Designing a minibinder for a TerB family protein

The target is a TerB family tellurite resistance protein from Rhizobium.

Target sequence: MNTVFVQRDGDGAIVFYSAGPQPGMDLEELPEDNAAVVAFLNPPAPFPSLKKWQLWLAALELEPPIFKADVLSAVAGMSALSAAEKETMRIMIEDAQEYERADPRIDMLAQVMGIPPAQMDSLWAWAAQIRSM

Starting binder sequence: GEEEFVENFKKIYEKDLKGIKAYVAKVKKRHEEELEKRRDELGEEEYNRRKKKIEDWAKQKIKLFKQLMAELFVMKLAEWREANS

The predicted pose of the binder on its target:
Amino acid sequence: MNTVFVQRDGDGAIVFYSAGPQPGMDLEELPEDNAAVVAFLNPPAPFPSLKKWQLWLAALELEPPIFKADVLSAVAGMSALSAAEKETMRIMIEDAQEYERADPRIDMLAQVMGIPPAQMDSLWAWAAQIRSM
Amino acid sequence: GEEEFVENFKKIYEKDLKGIKAYVAKVKKRHEEELEKRRDELGEEEYNRRKKKIEDWAKQKIKLFKQLMAELFVMKLAEWREANS
Repeated sequence: MNTVFVQRDGDGAIVFYSAGPQPGMDLEELPEDNAAVVAFLNPPAPFPSLKKWQLWLAALELEPPIFKADVLSAVAGMSALSAAEKETMRIMIEDAQEYERADPRIDMLAQVMGIPPAQMDSLWAWAAQIRSM
Repeated sequence: GEEEFVENFKKIYEKDLKGIKAYVAKVKKRHEEELEKRRDELGEEEYNRRKKKIEDWAKQKIKLFKQLMAELFVMKLAEWREANS
């Protein structure tokens, strides 16, 4: 079992991590499988997974509303994207069942939709609360 | 060469920018017309608030598109350089 080197704040939370010793730092040595170390390296996602239908229903509540078909057309019309890149975005928009907020393709989608990251975060949080009828 | 790649991307950028401006103008007009139909219902304060949101969205859409194109340029230039090194 390898050990790692950490520093904690006054509340006991890990705030620094190193795989090797760092001269001049007062570091605590822990097993790599220590629960705090594992949690630090694998933080929970800040946003829940979102169903495809939740996102696109939520987009209709924007002002102005953003329609999935218009976003598909915008992607298809971008000469800067290769055919493979366009198809990847089409598959994500039309075929994927769930989305992850951390997916870089969601960041591109937000830019195509015309919503900045903070607005996408708010939309995401709202959309996650939408229940099926 | 690299100069030709950059020149070609500039042409792509200008084409895609023209397309997004036309799209934004169309969406903006559609929403403004729909909003106008509700002006009496909403009252002037709420009407003006919603009209401003449409305008702000249009400006933000163009700004975000330019940022996306800049990010794509950097990525594709790096890919081009690696492939032609």

All structures here, and all verdicts on whether binding rises, falls or holds, are computed rather than measured.

Which way does affinity shift with Leu68Tyr and Lys76Ile? In the starting binder's second helix, Leu68 rests against target Met78, Met108 and Gln111, while Lys76 hydrogen-bonds to the backbone of target Ala80 and forms a salt bridge with Glu85. Steeply downward, by prediction, so the start remains the running best. The mutant cannot be placed reliably on the target. Tyrosine may be too bulky, and isoleucine cannot make lysine's polar bonds, but their effects are not separated here.

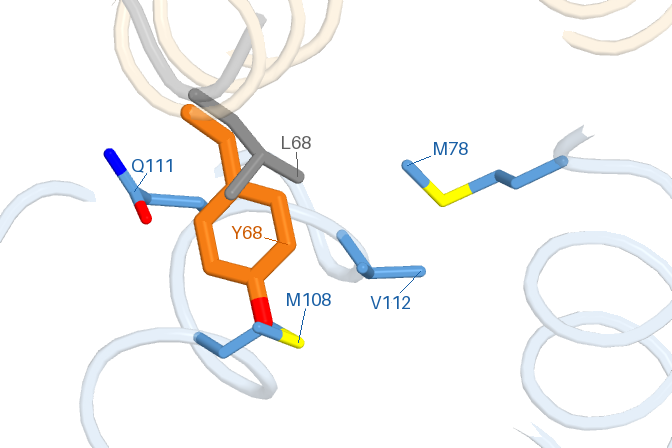
Leu68Tyr overlaid on the earlier pose, with the old side chain gray, the new one orange, and target Met78, Met108, Gln111 and Val112 blue. Dashes in these pictures mark polar contacts in a single prediction; the description keeps to bonds found in a majority of the models.

Would Arg30Lys with Glu71Asp be a step backward? Binder Arg30 forms a salt bridge with target Asp70, and binder Glu71 hydrogen-bonds to target Gln111. No, predicted binding more or less stands still, and neither replacement is kept. Asp71 preserves its hydrogen bond, while Lys30 finds no lasting partner. A new salt bridge from binder Lys53 to target Glu63 may offset that loss.

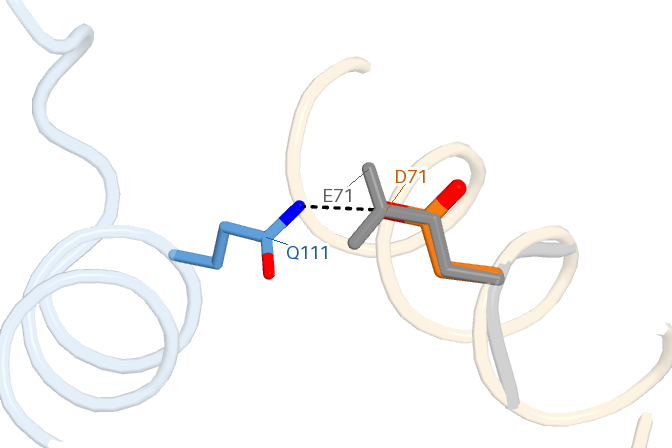
Glu71Asp beside target Gln111.

Would the Trp57His mutant bind better or worse than the running best? Trp57, in the second helix, lies against target Pro64 and hydrogen-bonds to the Met113 backbone. Better, as modelled, and it becomes the running best. His57 keeps both contacts and adds target Ile66 and Gly114, suggesting that the smaller ring fits more snugly between these loops. Elsewhere, binder Tyr23 gains a hydrogen bond to target Asp70 and contact with Ser73, binder Arg50 pairs with target Glu63, and binder Lys61 loses its bond to target Val112.

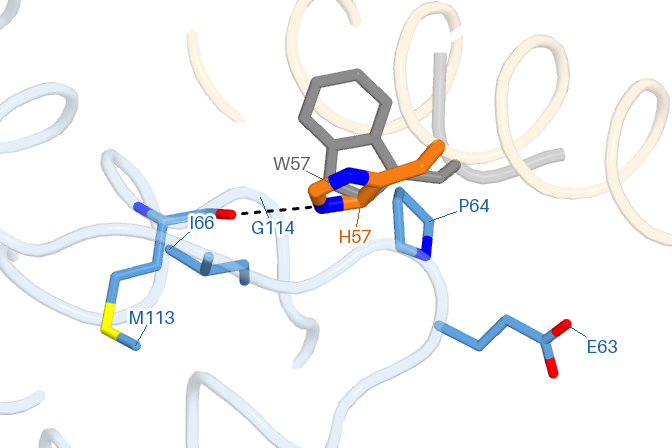
Trp57His among target Pro64, Ile66, Met113 and Gly114.

Is Lys15His with Asp16Tyr bad news for binding? In the first helix, Lys15 only grazes target Ser79. Asp16 sits against target Met78 and Ser79, hydrogen-bonding to the Ser79 side chain and the backbone of Ser79 and Ala80. Yes, predicted binding suffers badly, and the pair is dropped. No convincing complex emerges. Losing aspartate's hydrogen bonds is a plausible cause, though His15 may contribute.

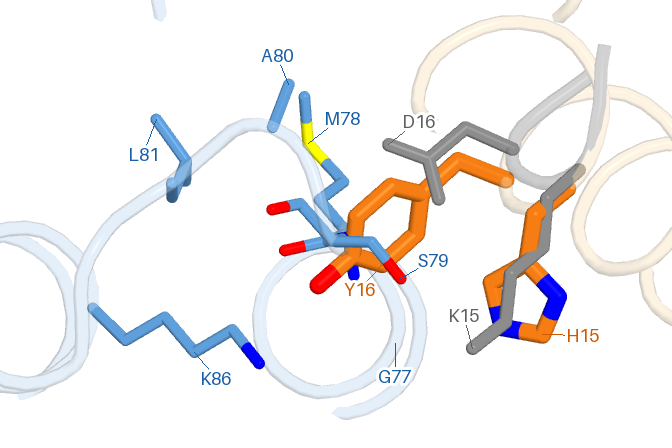
Asp16Tyr and Lys15His overlaid on the earlier pose, near target Met78, Ser79 and Ala80.

In which direction does Asp16His alone move affinity? It replaces the same aspartate at the target's Met78 to Ala80 loop. Far downward, the prediction says, and the running best stays. The mutant has no dependable bound position, perhaps because a histidine ring cannot reproduce the hydrogen bonds of a compact carboxylate.

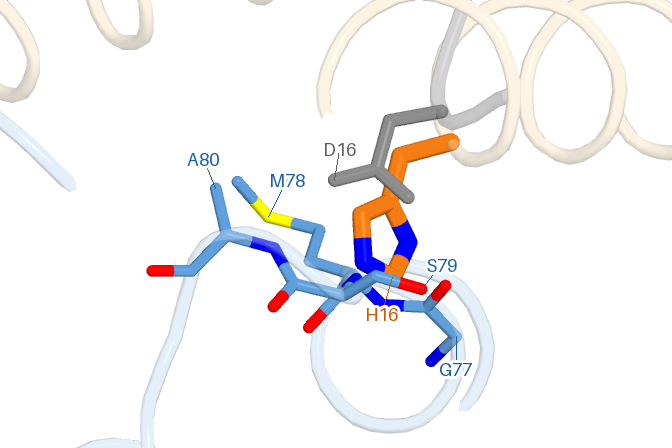
Asp16His overlaid on the earlier pose, beside target Gly77 through Ala80.

Would Asp16Ser with Lys61Ser set this binder back? Asp16 grips the target's Ser79 loop, and Lys61, in the second helix, touches target Gly114. Yes, computed binding worsens greatly, so both are left behind. The binder's placement is again uncertain. Being small and polar may not be enough at position 16, although the Lys61 replacement clouds that reading.

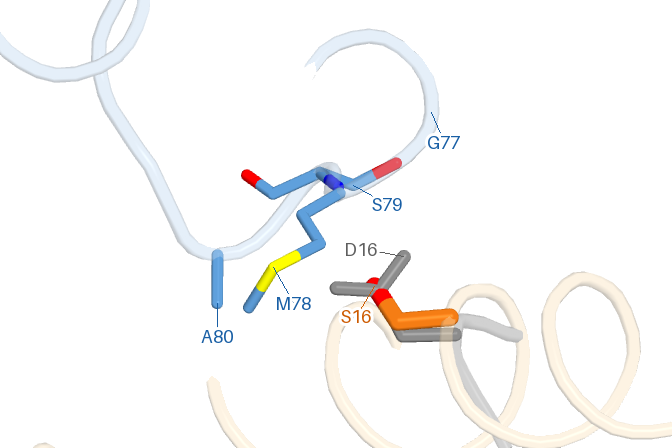
Asp16Ser overlaid on the earlier pose, beside target Gly77 through Ala80.

Does Leu72Met bind better or worse than the running best? Leu72, in the second helix, touches target Leu81. Worse, by prediction, and leucine stays. Met72 reaches both target Ala80 and Leu81, so the contacts alone do not explain the drop. Holding a more flexible side chain still may carry a cost.

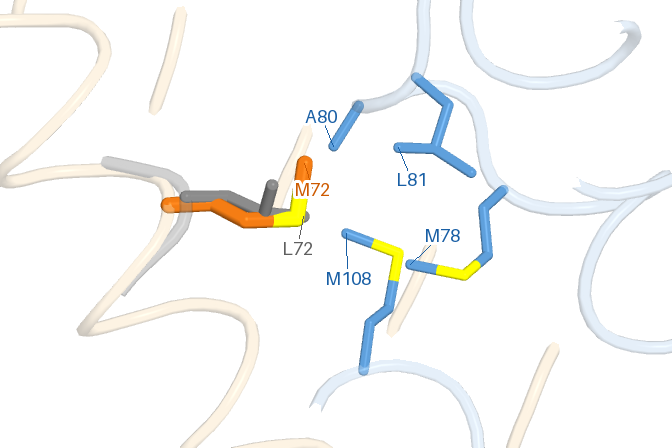
Leu72Met with target Met78, Ala80, Leu81 and Met108.

Does Leu68Phe spell trouble for binding? Binder Leu68 nestles among target Met78, Met108 and Gln111. Yes, binding is expected to suffer severely, and the replacement is set aside. No trustworthy arrangement of the two proteins is found. Phenylalanine is hydrophobic too, so the likely difficulty is the size and shape of its ring.

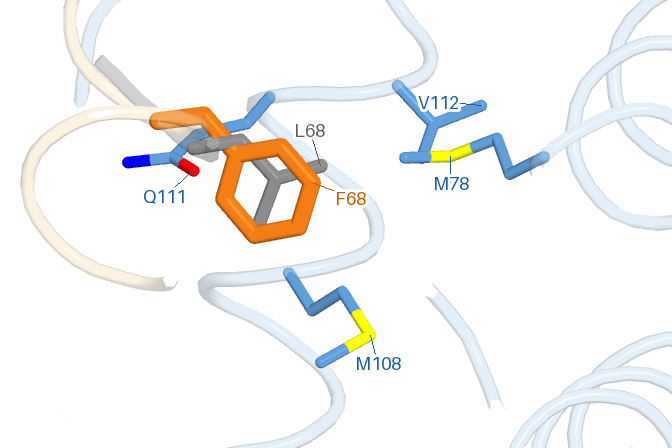
Leu68Phe with target Met78, Met108, Gln111 and Val112.

Which way does Gln60Met push affinity? Gln60, in the second helix, hydrogen-bonds to the backbone of target Gly114 and leans on Pro116. Upward: predicted affinity rises, and Met60 joins His57 in the running best. Methionine gives up the hydrogen bond but lies against both target residues. This glycine and proline surface seems to suit a nonpolar partner.

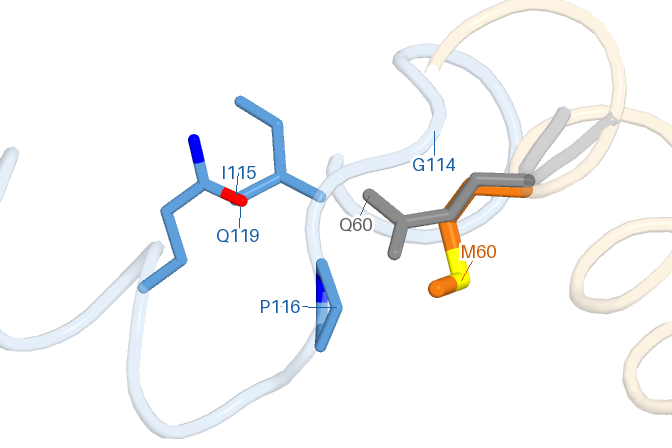
Gln60Met beside target Gly114, Ile115, Pro116 and Gln119.

Would His57Trp with Leu64Tyr be a step backward? Binder His57 contacts target Pro64, Ile66, Met113 and Gly114, while binder Leu64 covers target Gln111, Gly114, Ile115 and Pro116. Yes, a long one in predicted binding, and neither is kept. Trp57 touches only Pro64, and Tyr64 loses Ile115. Binder Lys61 regains its bond to target Val112, but binder His31 and Arg50 lose theirs to target Pro65 and Glu63. Undoing the earlier histidine gain probably hurts, and tyrosine's share is unknown.

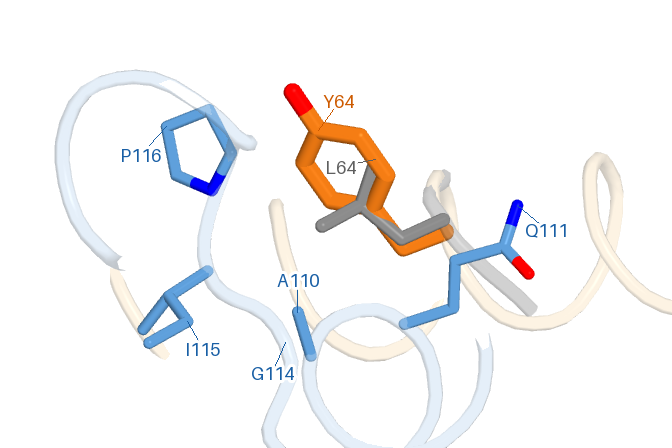
Leu64Tyr among target Gln111, Gly114, Ile115 and Pro116.

With Met60 now present, would Leu68Phe bind better or worse than the running best? Leu68 still meets target Met78, Met108 and Gln111. Much worse, as computed, so leucine remains. This time Phe68 is seen touching the same residues, and binder Leu72 gains target Ala80. However, binder Phe9, His31 and Met60 lose links to target Ala80, Pro65 and Gly114, respectively. The ring may wedge the binder away from its other contacts.

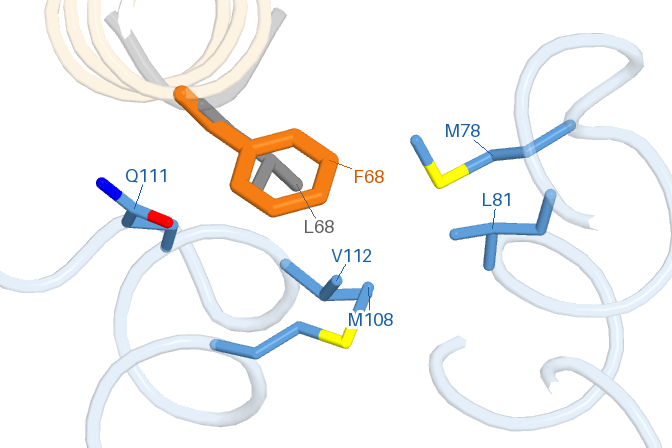
Leu68Phe with target Met78, Leu81, Met108 and Gln111.

Is Lys15Tyr with Tyr23His bad news? In the first helix, Lys15 brushes target Ser79, while Tyr23 lies against target Asp70 and Ala74 and hydrogen-bonds to the Asp70 backbone. No, good news: predicted binding rises, and both enter the running best. Each new residue makes the same contacts as the old, and binder Val27 now reaches target Asp70. A smaller ring at 23 may let the helix settle closer, but neither replacement can be credited alone.

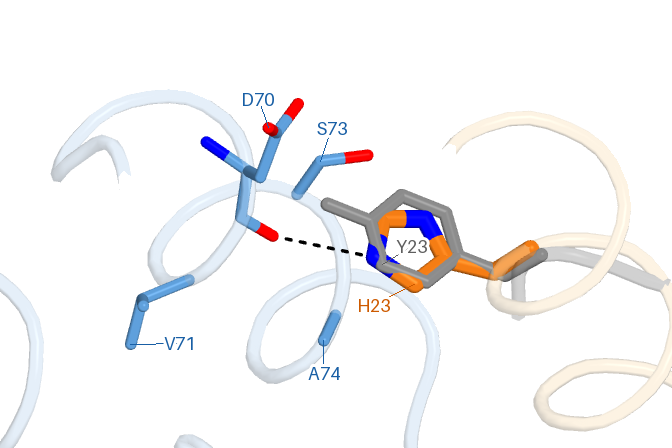
Tyr23His beside target Asp70, Val71, Ser73 and Ala74.

Where does Asp16Thr send affinity? Binder Asp16 still holds target Ser79 and Ala80 through hydrogen bonds. Sharply downward in the prediction, and aspartate is retained. The mutant settles into no reliable complex. Threonine's neutral hydroxyl is probably a poor substitute for a charged hydrogen-bond acceptor.

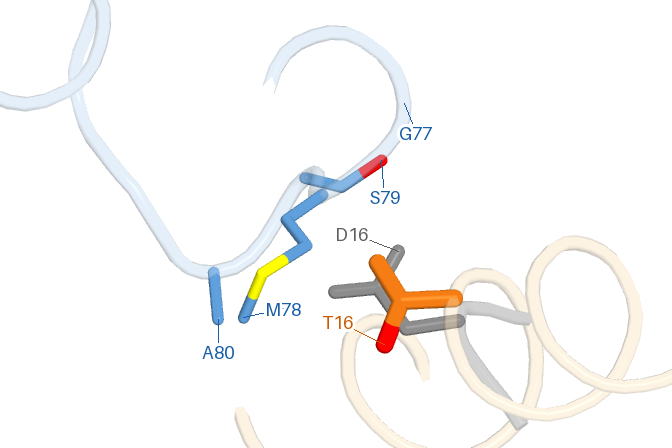
Asp16Thr overlaid on the earlier pose, beside target Gly77 through Ala80.

Would Lys76Val cost the binder ground? Lys76 links the second helix to target Glu85 and the Ala80 backbone. Yes, modelled binding worsens greatly, and lysine stays. Where the mutant would sit is unclear. Like the isoleucine tried earlier, valine offers neither a charge nor a side-chain hydrogen-bond donor, which suggests that these polar links matter.

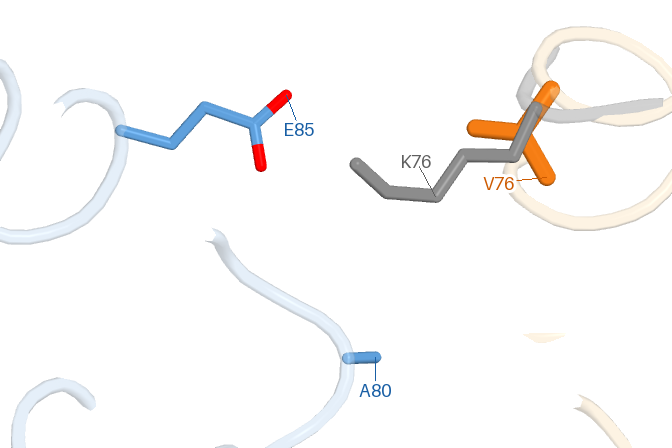
Lys76Val overlaid on the earlier pose, near target Ala80 and Glu85.

Would His23Asn with Arg30Val bind better or worse than the running best? Binder His23 touches target Ala74 and bonds to the backbone of Asp70, whose charge pairs with binder Arg30. Worse, by prediction, and the pair is discarded. Asn23 only skims target Ser73, and Val30 has no stable contact. Binder Val27 and His31 also part from target Asp70 and Phe67. A loosened hold around Asp70 is the likely reason.

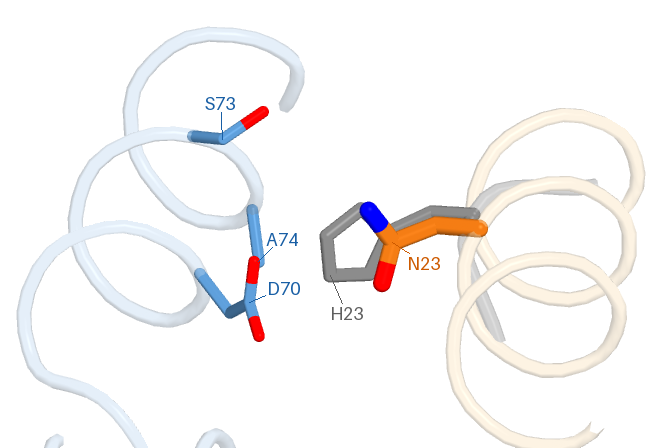
His23Asn beside target Asp70, Ser73 and Ala74.

Is His23Ile with His57Met bad news for binding? Besides their packing, these binder histidines hydrogen-bond to the target backbone at Asp70 and Met113, respectively. Yes, computed binding suffers, and both histidines stay. Ile23 touches only target Ala74, and Met57 only target Pro64 and Ile66. Both hydrogen bonds are gone, and either loss could contribute.

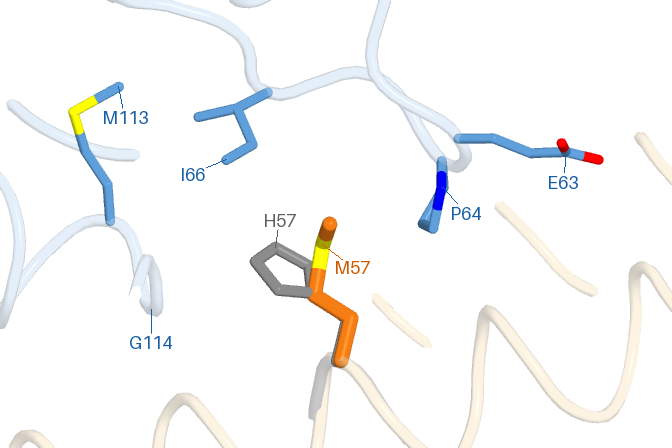
His57Met among target Pro64, Ile66, Met113 and Gly114.

Which way does affinity go with Asp16Val and Gln67Ser? Binder Asp16 bonds to the target's Ser79 loop, while Gln67, in the second helix, scarcely reaches target Gln111. Predicted affinity drops a long way, and neither is adopted. No credible bound structure results. Valine's side chain cannot hydrogen-bond, making it the likelier cause given the other position 16 mutants.

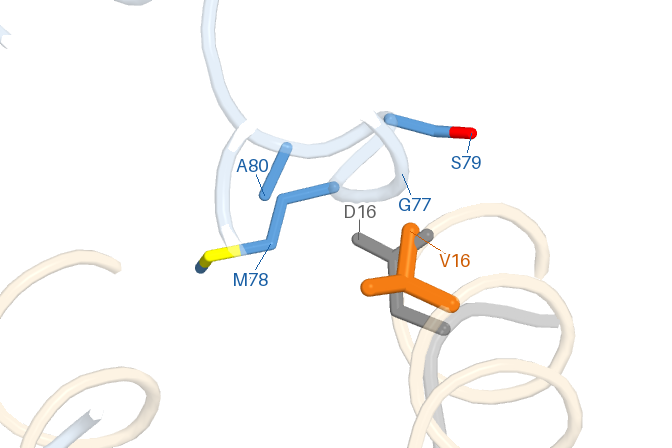
Asp16Val overlaid on the earlier pose, beside target Gly77 through Ala80.

The best design overall carries Lys15Tyr, Tyr23His, Trp57His and Gln60Met. It is predicted to bind far better than the start, and its interface is modelled with confidence.

Its sequence: GEEEFVENFKKIYEYDLKGIKAHVAKVKKRHEEELEKRRDELGEEEYNRRKKKIEDHAKMKIKLFKQLMAELFVMKLAEWREANS

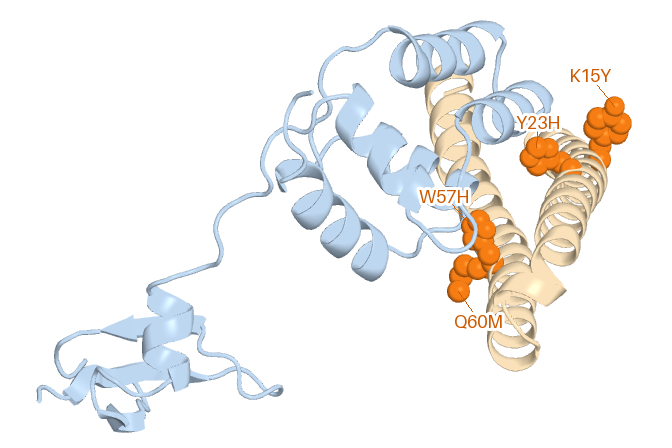
The final complex, with the target pale blue, the binder pale orange and the side chains that differ from the start as orange spheres.

Against this target, the predictions favor polar anchors around a closely fitted hydrophobic center. The anchors are binder Asp16, bonded to target Ser79 and Ala80, and binder Lys76, bonded to target Ala80 and Glu85. In the center, leucine is preferred at binder position 68, against target Met78 and Met108, and at 72, against target Leu81. Binder Leu64 covers the target's Gly114 to Pro116 loop, though it is never varied alone.

Along that loop, the predictions favor methionine at binder position 60 and histidine at 57, where a small ring both packs and bonds to the target backbone. Histidine at binder position 23, facing target Asp70, also looks useful, but that evidence comes only from paired replacements. The choices to avoid are replacing Asp16, putting a nonpolar residue at 76, fitting an aromatic ring at 68, using methionine at 72, and trading both His23 and His57 for hydrophobic side chains.